Biochemist: A phenylalanine on one of the target's helices meets both helix 2 and helix 3 of our 93-residue minibinder. The target is an Apea-like HEPN domain-containing protein.

Its sequence is: MKIRDFELKDQTVLEIGKFAILWNWFEKEFCHNECNYKELKKVAPYVKIDFQSQKDLAEVFEQRRFLFEQMIEEYVRTALYPDNAKRPKTEPEERKAMEGFLAQKEEYIVLGCLMSIYRIRCNMMHGLKIVEQLDDQYELFKAVNGVLESIR

The starting binder is: GPSRADRREYRATLRELRRANRELIRQARREGATPAQLRKYRRQFRKYLRNAVENQRRKNLSGPEFRRYAEQYFKALRDDVRSEVRTGRPYRL

This is the structural model for those sequences.
Amino acid sequence: MKIRDFELKDQTVLEIGKFAILWNWFEKEFCHNECNYKELKKVAPYVKIDFQSQKDLAEVFEQRRFLFEQMIEEYVRTALYPDNAKRPKTEPEERKAMEGFLAQKEEYIVLGCLMSIYRIRCNMMHGLKIVEQLDDQYELFKAVNGVLESIR
Amino acid sequence: GPSRADRREYRATLRELRRANRELIRQARREGATPAQLRKYRRQFRKYLRNAVENQRRKNLSGPEFRRYAEQYFKALRDDVRSEVRTGRPYRL
């Protein structure tokens, strides 16, 4: 499929489109039409996620662990502490939750999983992803969508 | 524990990835990576190797399973290095 000057596989475009629809549904149903860290923390106790679906996503992130850790650090650095000199010395709860999800620590699975998906949405919608790299992310979007479809 | 064949596969995999990383570093240098970037990429590879061995042990991966995992993980590291050198931007999930 050609979009402007970018050549992408049809399956990638379809999976990203599915992600957009599923995230829009989740945001309306759980986050009062505006998800952010604060809202995800409030809703996580009420979100039920299929165990195997979240485990599959965690495995996709583990295969890309370097990129997952970089995503966490970029978020902490840019969204929570935009200035470099005044950050608290305590570990941010966001890092703890997302790292706990990757390590499959029960207390962090839902919150860390949702926060990780939220970071992917932010990267996608704010022009932070390089379009030529999207075909390599098909398995990521497929695993993300598997989680979102399982939410009750 | 892992079989003799599995341990042989782990070692072969690590040798091949070390060679692939040396080639990645040479290519990054040819494409204009700075000395500071090259130092960073070498550190990242050492961390990658530790994490891959840890995952093998934690999940009790067979030789072939470890090879598949380690190759995918190295691909992710390589894609980020190439993205930064060629576009000035990191690879983002």
């Amino acid at each position: 499929m050609k979009i402007r000057d970018f050549e992408l596989k049809d399956q990638t475009v379809l999976e990203i489109g599915k992600f957009a629809i599923l995230w829009n549904w989740f945001e309306k149903e759980f986050c009062h039409n505006e998800c952010n860290y604060k809202e995800l923390k409030k809703v996580a106790p009420y979100v039920k996620i299929d165990f195997q679906s979240q485990k599959d996503l965690a495995e996709v992130f583990e295969q890309r662990r370097f990129l997952f850790e970089q995503m966490i650090e970029e978020y902490v650095r840019t969204a929570l502490y935009p200035d470099n000199a005044k950050r608290p010395k305590t570990e941010p709860e966001e890092r703890k939750a997302m790292e706990g999800f990757l390590a499959q620590k029960e207390e962090y699975i839902v919150l860390g999983c949702l926060m990780s998906i939220y970071r992917i949405r932010c990267n996608m919608m704010h022009g932070l992803k390089i379009v030529e790299q999207l075909d390599d992310q098909y398995e990521l979007f497929k695993a993300v969508n598997g989680v979102l479809e399982s939410i009750r | 524990g892992p079989s003799r064949a599995d341990r042989r596969e782990y070692r072969a995999t690590l040798r091949e990835l070390r060679r692939a990383n040396r080639e990645l570093i040479r290519q990054a240098r040819r494409e204009g990576a700075t000395p500071a970037q090259l130092r960073k990429y070498r550190r990242q590879f050492r961390k990658y190797l530790r994490n891959a061995v840890e995952n093998q042990r934690r999940k009790n991966l067979s030789g072939p399973e470890f090879r598949r995992y380690a190759e995918q993980y190295f691909k992710a590291l390589r894609d980020d290095v190439r993205s930064e050198v060629r576009t000035g931007r990191p690879y983002r999930l």

How do they fit together?

Structural biologist: All the structures and binding outcomes here are predictions, with no measured affinities behind them. That phenylalanine is the target's Phe66, in a stretch that also offers Arg64 and Leu67. The binder's helices lie against this stretch, while its C-terminal loop reaches toward target Leu128, Ile130 and Leu140.

Biochemist: In that loop, Arg92 forms a salt bridge with target Glu74, and Leu93 nestles among target Phe61, Leu67, Phe68 and Leu140. Is R92M with L93F bad news for binding?

Structural biologist: Yes, predicted binding is far worse, so the start remains the current lead. The binder cannot be placed reliably, leaving no new contacts to interpret. Losing the charge or crowding the hydrophobic patch could be responsible.

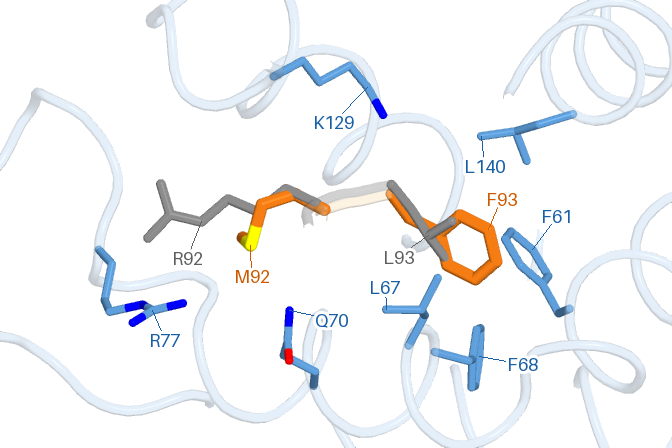
Binder substitutions R92M and L93F near target Phe61, Leu67, Phe68 and Leu140, with old side chains gray, new ones orange and target residues blue. Only one of the repeated predictions is pictured each time, with dashes for its possible hydrogen bonds; only those that persist from model to model count as bonds in the text.

Biochemist: Ala76, on binder helix 3, touches target Arg64 and Leu67. Were the binder to carry A76L, how would it fare?

Structural biologist: Likely far worse than the current lead. Again there is no trustworthy placement, so I can only suggest that a bulky, nonpolar side chain fits poorly beside that arginine.

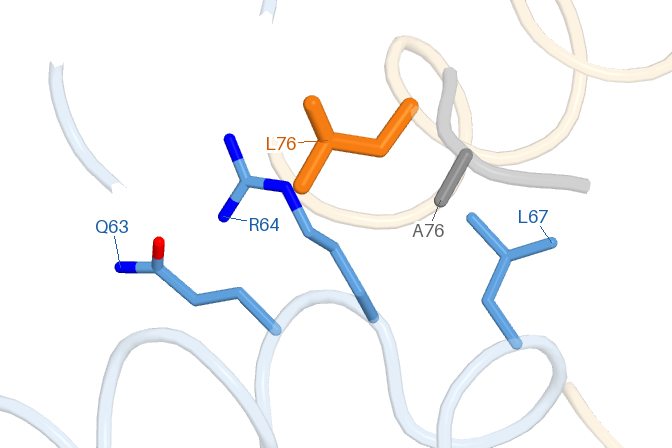
Binder substitution A76L with target Gln63, Arg64 and Leu67.

Biochemist: On the same helix, Tyr73 rests against target Arg65 and Phe66. Would the Y73N design bind better or worse?

Structural biologist: Far better, by prediction, and it becomes the current lead. Asn73 hydrogen-bonds to the target backbone at Glu62, Gln63, Arg65 and Phe66. Its short amide can both donate and accept hydrogen bonds, which probably suits this exposed backbone better than a large ring does.

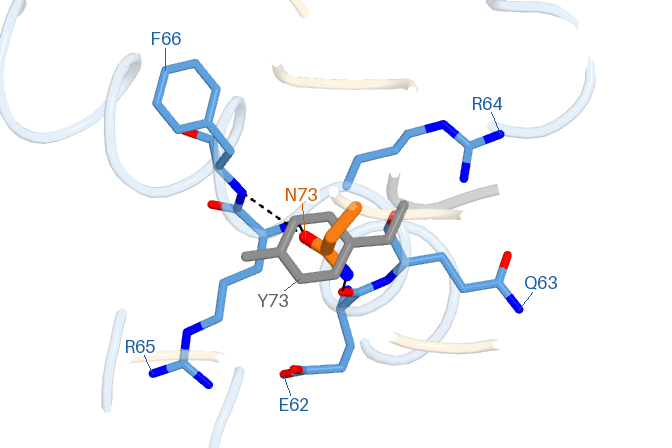
Binder substitution Y73N with target Glu62, Gln63, Arg64, Arg65 and Phe66.

Biochemist: Ser83 on helix 3 hydrogen-bonds to target Gln133, and the binder's Leu93 occupies its hydrophobic patch. Describe how a design adding S83H and L93I binds.

Structural biologist: It is predicted to bind much more weakly than the current lead. His83 keeps the hydrogen bond and meets target Ile130. Ile93 still touches target Phe61 and Leu67, but trades Phe68 and Leu140 for Met71 and Ile120. This design alone cannot apportion the blame.

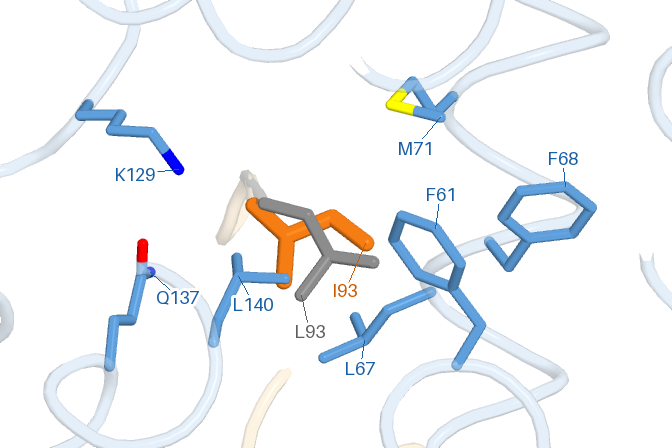
Binder substitution L93I with target Phe61, Leu67, Phe68, Met71 and Leu140.

Biochemist: Is S83H alone, replacing that serine beside target Gln133, bad news?

Structural biologist: Yes, computed binding is far worse, so the histidine is enough to do the damage without L93I. It lies against target Ile130 and Gln133 and retains the hydrogen bond, but in both designs binder Arg89 loses its bond to the backbone of target Gly127. The ring may displace the neighbouring loop. Ser83 stays.

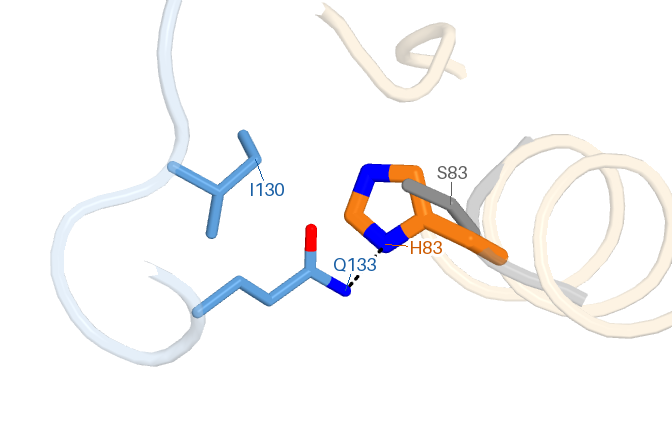
Binder substitution S83H with target Ile130 and Gln133.

Biochemist: Tyr48 on helix 2 has no lasting contact with the target, while binder Ala76 touches target Arg64 and Leu67. How would the current lead fare with Y48L and A76D?

Structural biologist: Likely better, and both are carried forward alongside Asn73. Asp76 forms a salt bridge with target Arg64 and still touches Leu67, though it sits near the like-charged Asp136. Leu48 makes no consistent contact here. The salt bridge is a plausible cause, but the two substitutions arrive together.

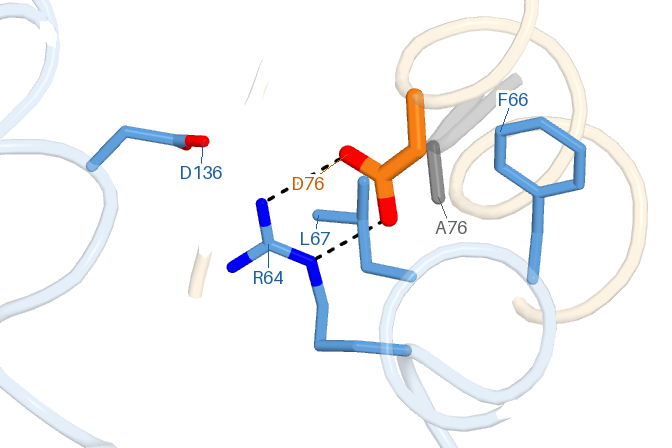
Binder substitution A76D with target Arg64, Phe66, Leu67 and Asp136.

Biochemist: The loop's Tyr91 hydrogen-bonds to target Arg64, Asp136 and Gln137, and leans on Leu67 and Gln133. Would Y91M bind better or worse?

Structural biologist: Neither; the prediction is about the same, and the current lead stands. Met91 keeps the packing without the hydrogen bonds. Perhaps those bonds add little beyond what water would supply.

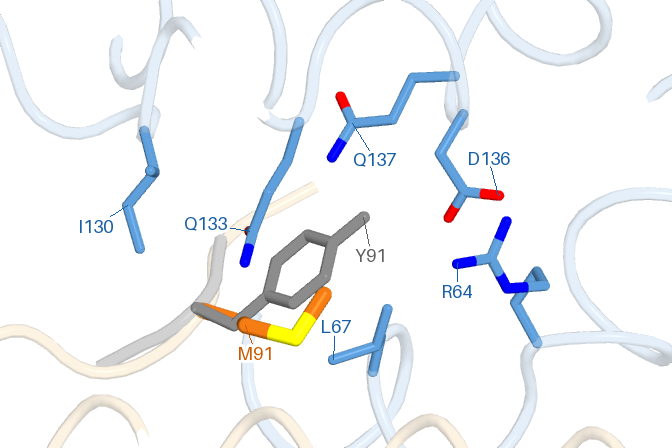
Binder substitution Y91M with target Arg64, Leu67, Gln133, Asp136 and Gln137.

Biochemist: Binder Asp76 now pairs with target Arg64. Describe how D76M compares.

Structural biologist: It is expected to bind more weakly, so aspartate stays. Met76 touches target Arg64 and Leu67 but cannot form the salt bridge, and binder Tyr91 loses its hydrogen bond to target Asp136. With Leu48 unchanged, this suggests that the aspartate itself contributes something packing cannot replace.

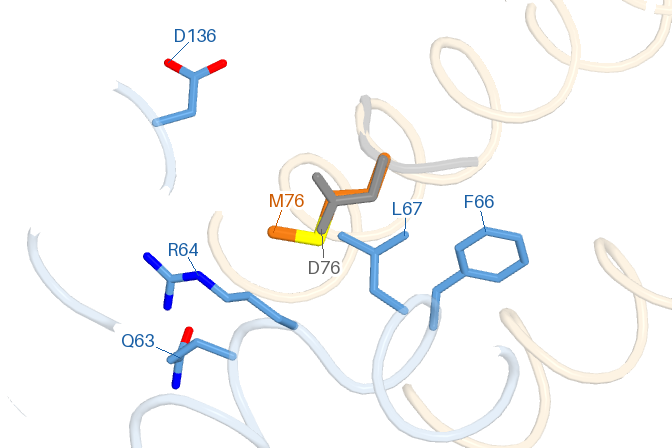
Binder substitution D76M with target Arg64, Leu67 and Asp136.

Biochemist: Asn51 on helix 2 hydrogen-bonds to target Glu69. Is N51S bad news?

Structural biologist: Neither good nor bad in the predictions, and Asn51 is retained. The shorter serine only grazes target Arg65 and Glu69, so that hydrogen bond appears dispensable.

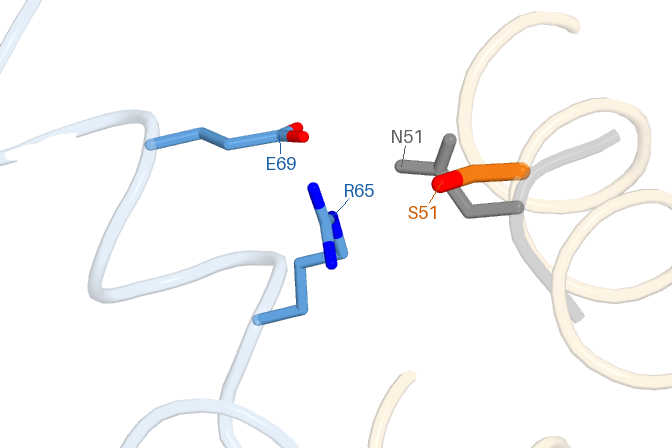
Binder substitution N51S with target Arg65 and Glu69.

Biochemist: Binder Arg92 pairs with target Glu74 and touches Asn123 and Leu128, but also lies near the target's Arg77 and Arg87. Were the binder to carry R92H, how would it fare?

Structural biologist: Likely on par with the current lead, which stays. His92 keeps the packing and the backbone hydrogen bond to target Gln137, and adds a bond to the backbone of Leu128. That, with less charge repulsion, may offset the lost salt bridge.

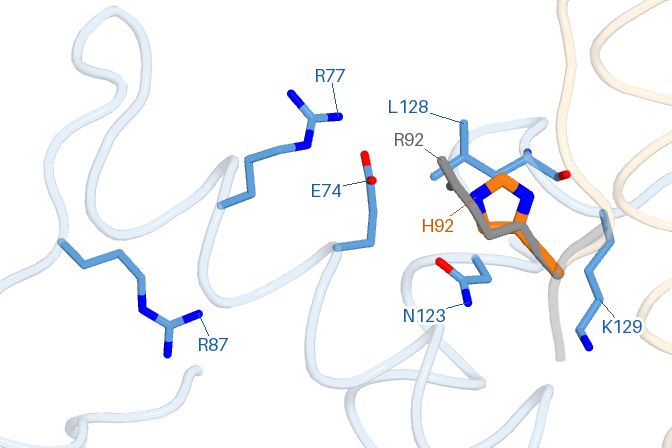
Binder substitution R92H with target Glu74, Arg77, Arg87, Asn123 and Leu128.

Biochemist: Gln44 on helix 2 touches target Phe66 and hydrogen-bonds to Gln70. Would Q44N bind better or worse?

Structural biologist: About the same, as modelled, so it is not adopted. Asn44 still meets target Phe66 but loses the hydrogen bond, presumably through its shorter reach. That bond seems to matter little.

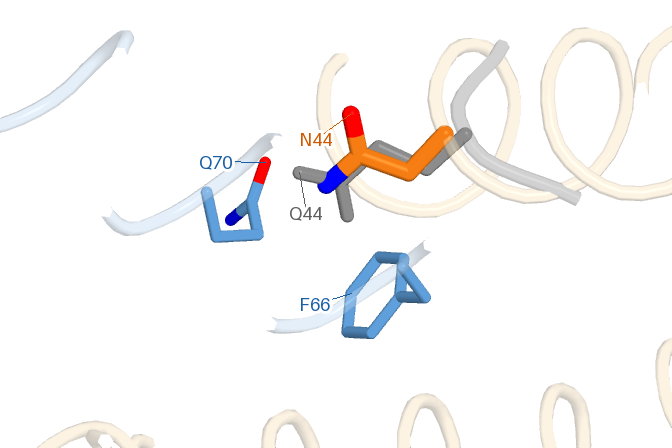
Binder substitution Q44N with target Phe66 and Gln70.

Biochemist: On helix 3, Gln72 rests against target Arg64, the salt-bridge partner of binder Asp76. Describe binding with Q72L and D76H together.

Structural biologist: It is predicted to be much weaker than for the current lead. Leu72 touches target Gln63 instead, and His76 contacts target Arg64 and Leu67 with no salt bridge. That fits a preference for negative charge at binder position 76, although Q72L may share the blame.

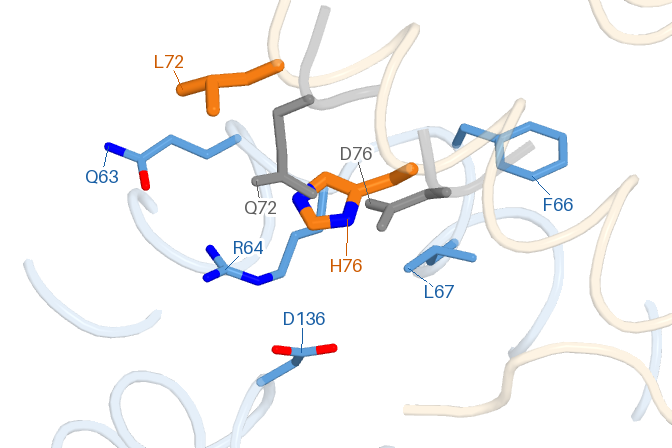
Binder substitutions Q72L and D76H with target Gln63, Arg64, Leu67 and Asp136.

Biochemist: Leu77, also on helix 3, sits against target Phe66. Is L77A bad news?

Structural biologist: No, predicted binding is about the same, and the current lead is kept. Ala77 still reaches that ring, so the rest of the leucine apparently adds little.

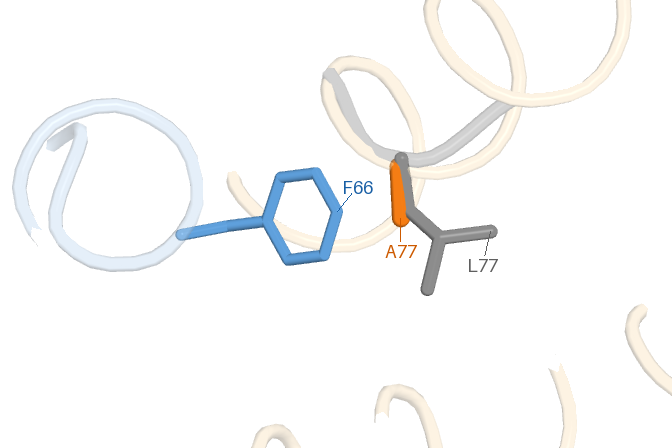
Binder substitution L77A with target Phe66.

Biochemist: Arg58 on helix 2 pairs with target Glu62, close to the like-charged Arg65. Binder Leu93 fills its hydrophobic patch, with backbone hydrogen bonds to target Asn123 and Lys129. How would a design with R58K and L93Q fare?

Structural biologist: Likely level with the current lead, which it does not replace. Yet neither Lys58 nor Gln93 holds a persistent contact with the target. The contacts do not explain why giving up so much packing costs so little.

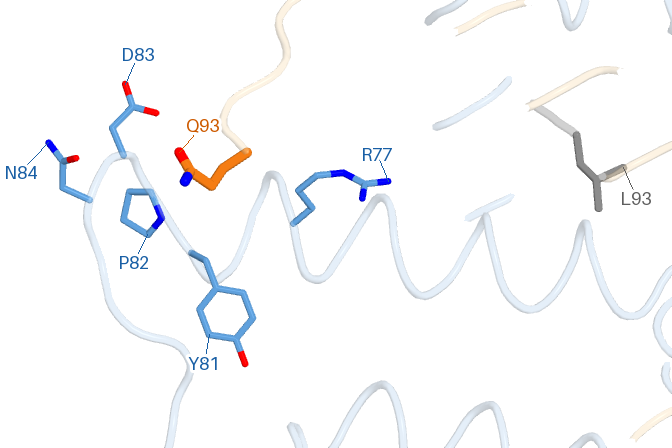
Binder substitution L93Q, with the old binder laid onto the new pose, and target Arg77, Tyr81, Pro82, Asp83 and Asn84.

Biochemist: Asp80 on helix 3 touches target Phe66. Would D80Y bind better or worse?

Structural biologist: Better, by prediction, and it becomes the current lead. Tyr80 lies against both Phe66 and Gln70 of the target, and binder Tyr91 gains contact with target Ile130. An aromatic ring probably makes a better neighbour for phenylalanine than a carboxylate, which is costly to shield from water.

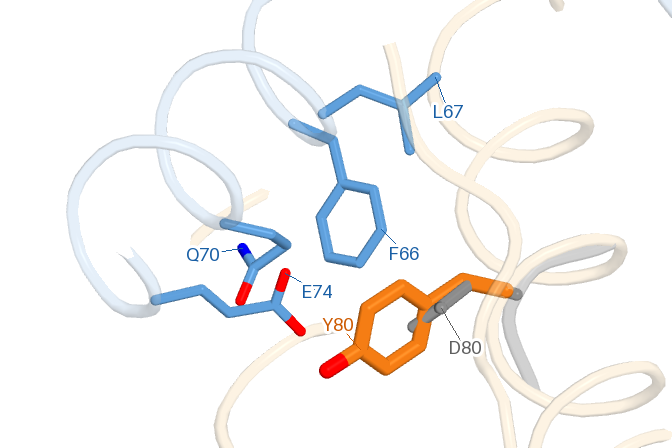
Binder substitution D80Y with target Phe66, Leu67, Gln70 and Glu74.

Biochemist: Which design ranks best overall?

Structural biologist: That one, carrying Y48L, Y73N, A76D and D80Y. It is predicted to bind far better than the start, with a confidently modelled interface in which Leu48 also touches target Phe66.

Its sequence is: GPSRADRREYRATLRELRRANRELIRQARREGATPAQLRKYRRQFRKLLRNAVENQRRKNLSGPEFRRYAEQNFKDLRDYVRSEVRTGRPYRL

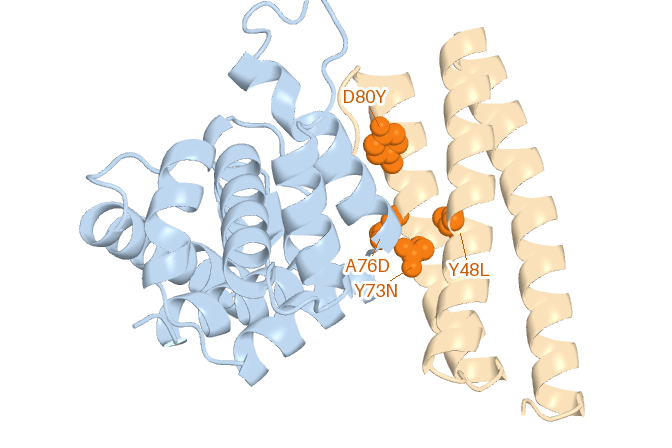
The whole final complex, with the target pale blue, the binder pale orange and side chains that differ from the start as orange spheres.

Biochemist: What does this target want from a binder?

Structural biologist: The predictions favor an interface centred on binder helix 3. They prefer a small amide at position 73 to bond with the target backbone, aspartate at 76 to pair with target Arg64, and tyrosine at 80 against target Phe66 and Gln70. They favor keeping the small serine at binder position 83 rather than histidine, and avoiding larger, uncharged side chains at 76.

Binder positions 44, 51, 77, 91 and 92 each tolerate the single substitution tried, with little predicted change. The end of the loop is less clear: Leu93 sits in a hydrophobic patch, yet L93Q with R58K is tolerated, while L93F with R92M is a pairing to avoid.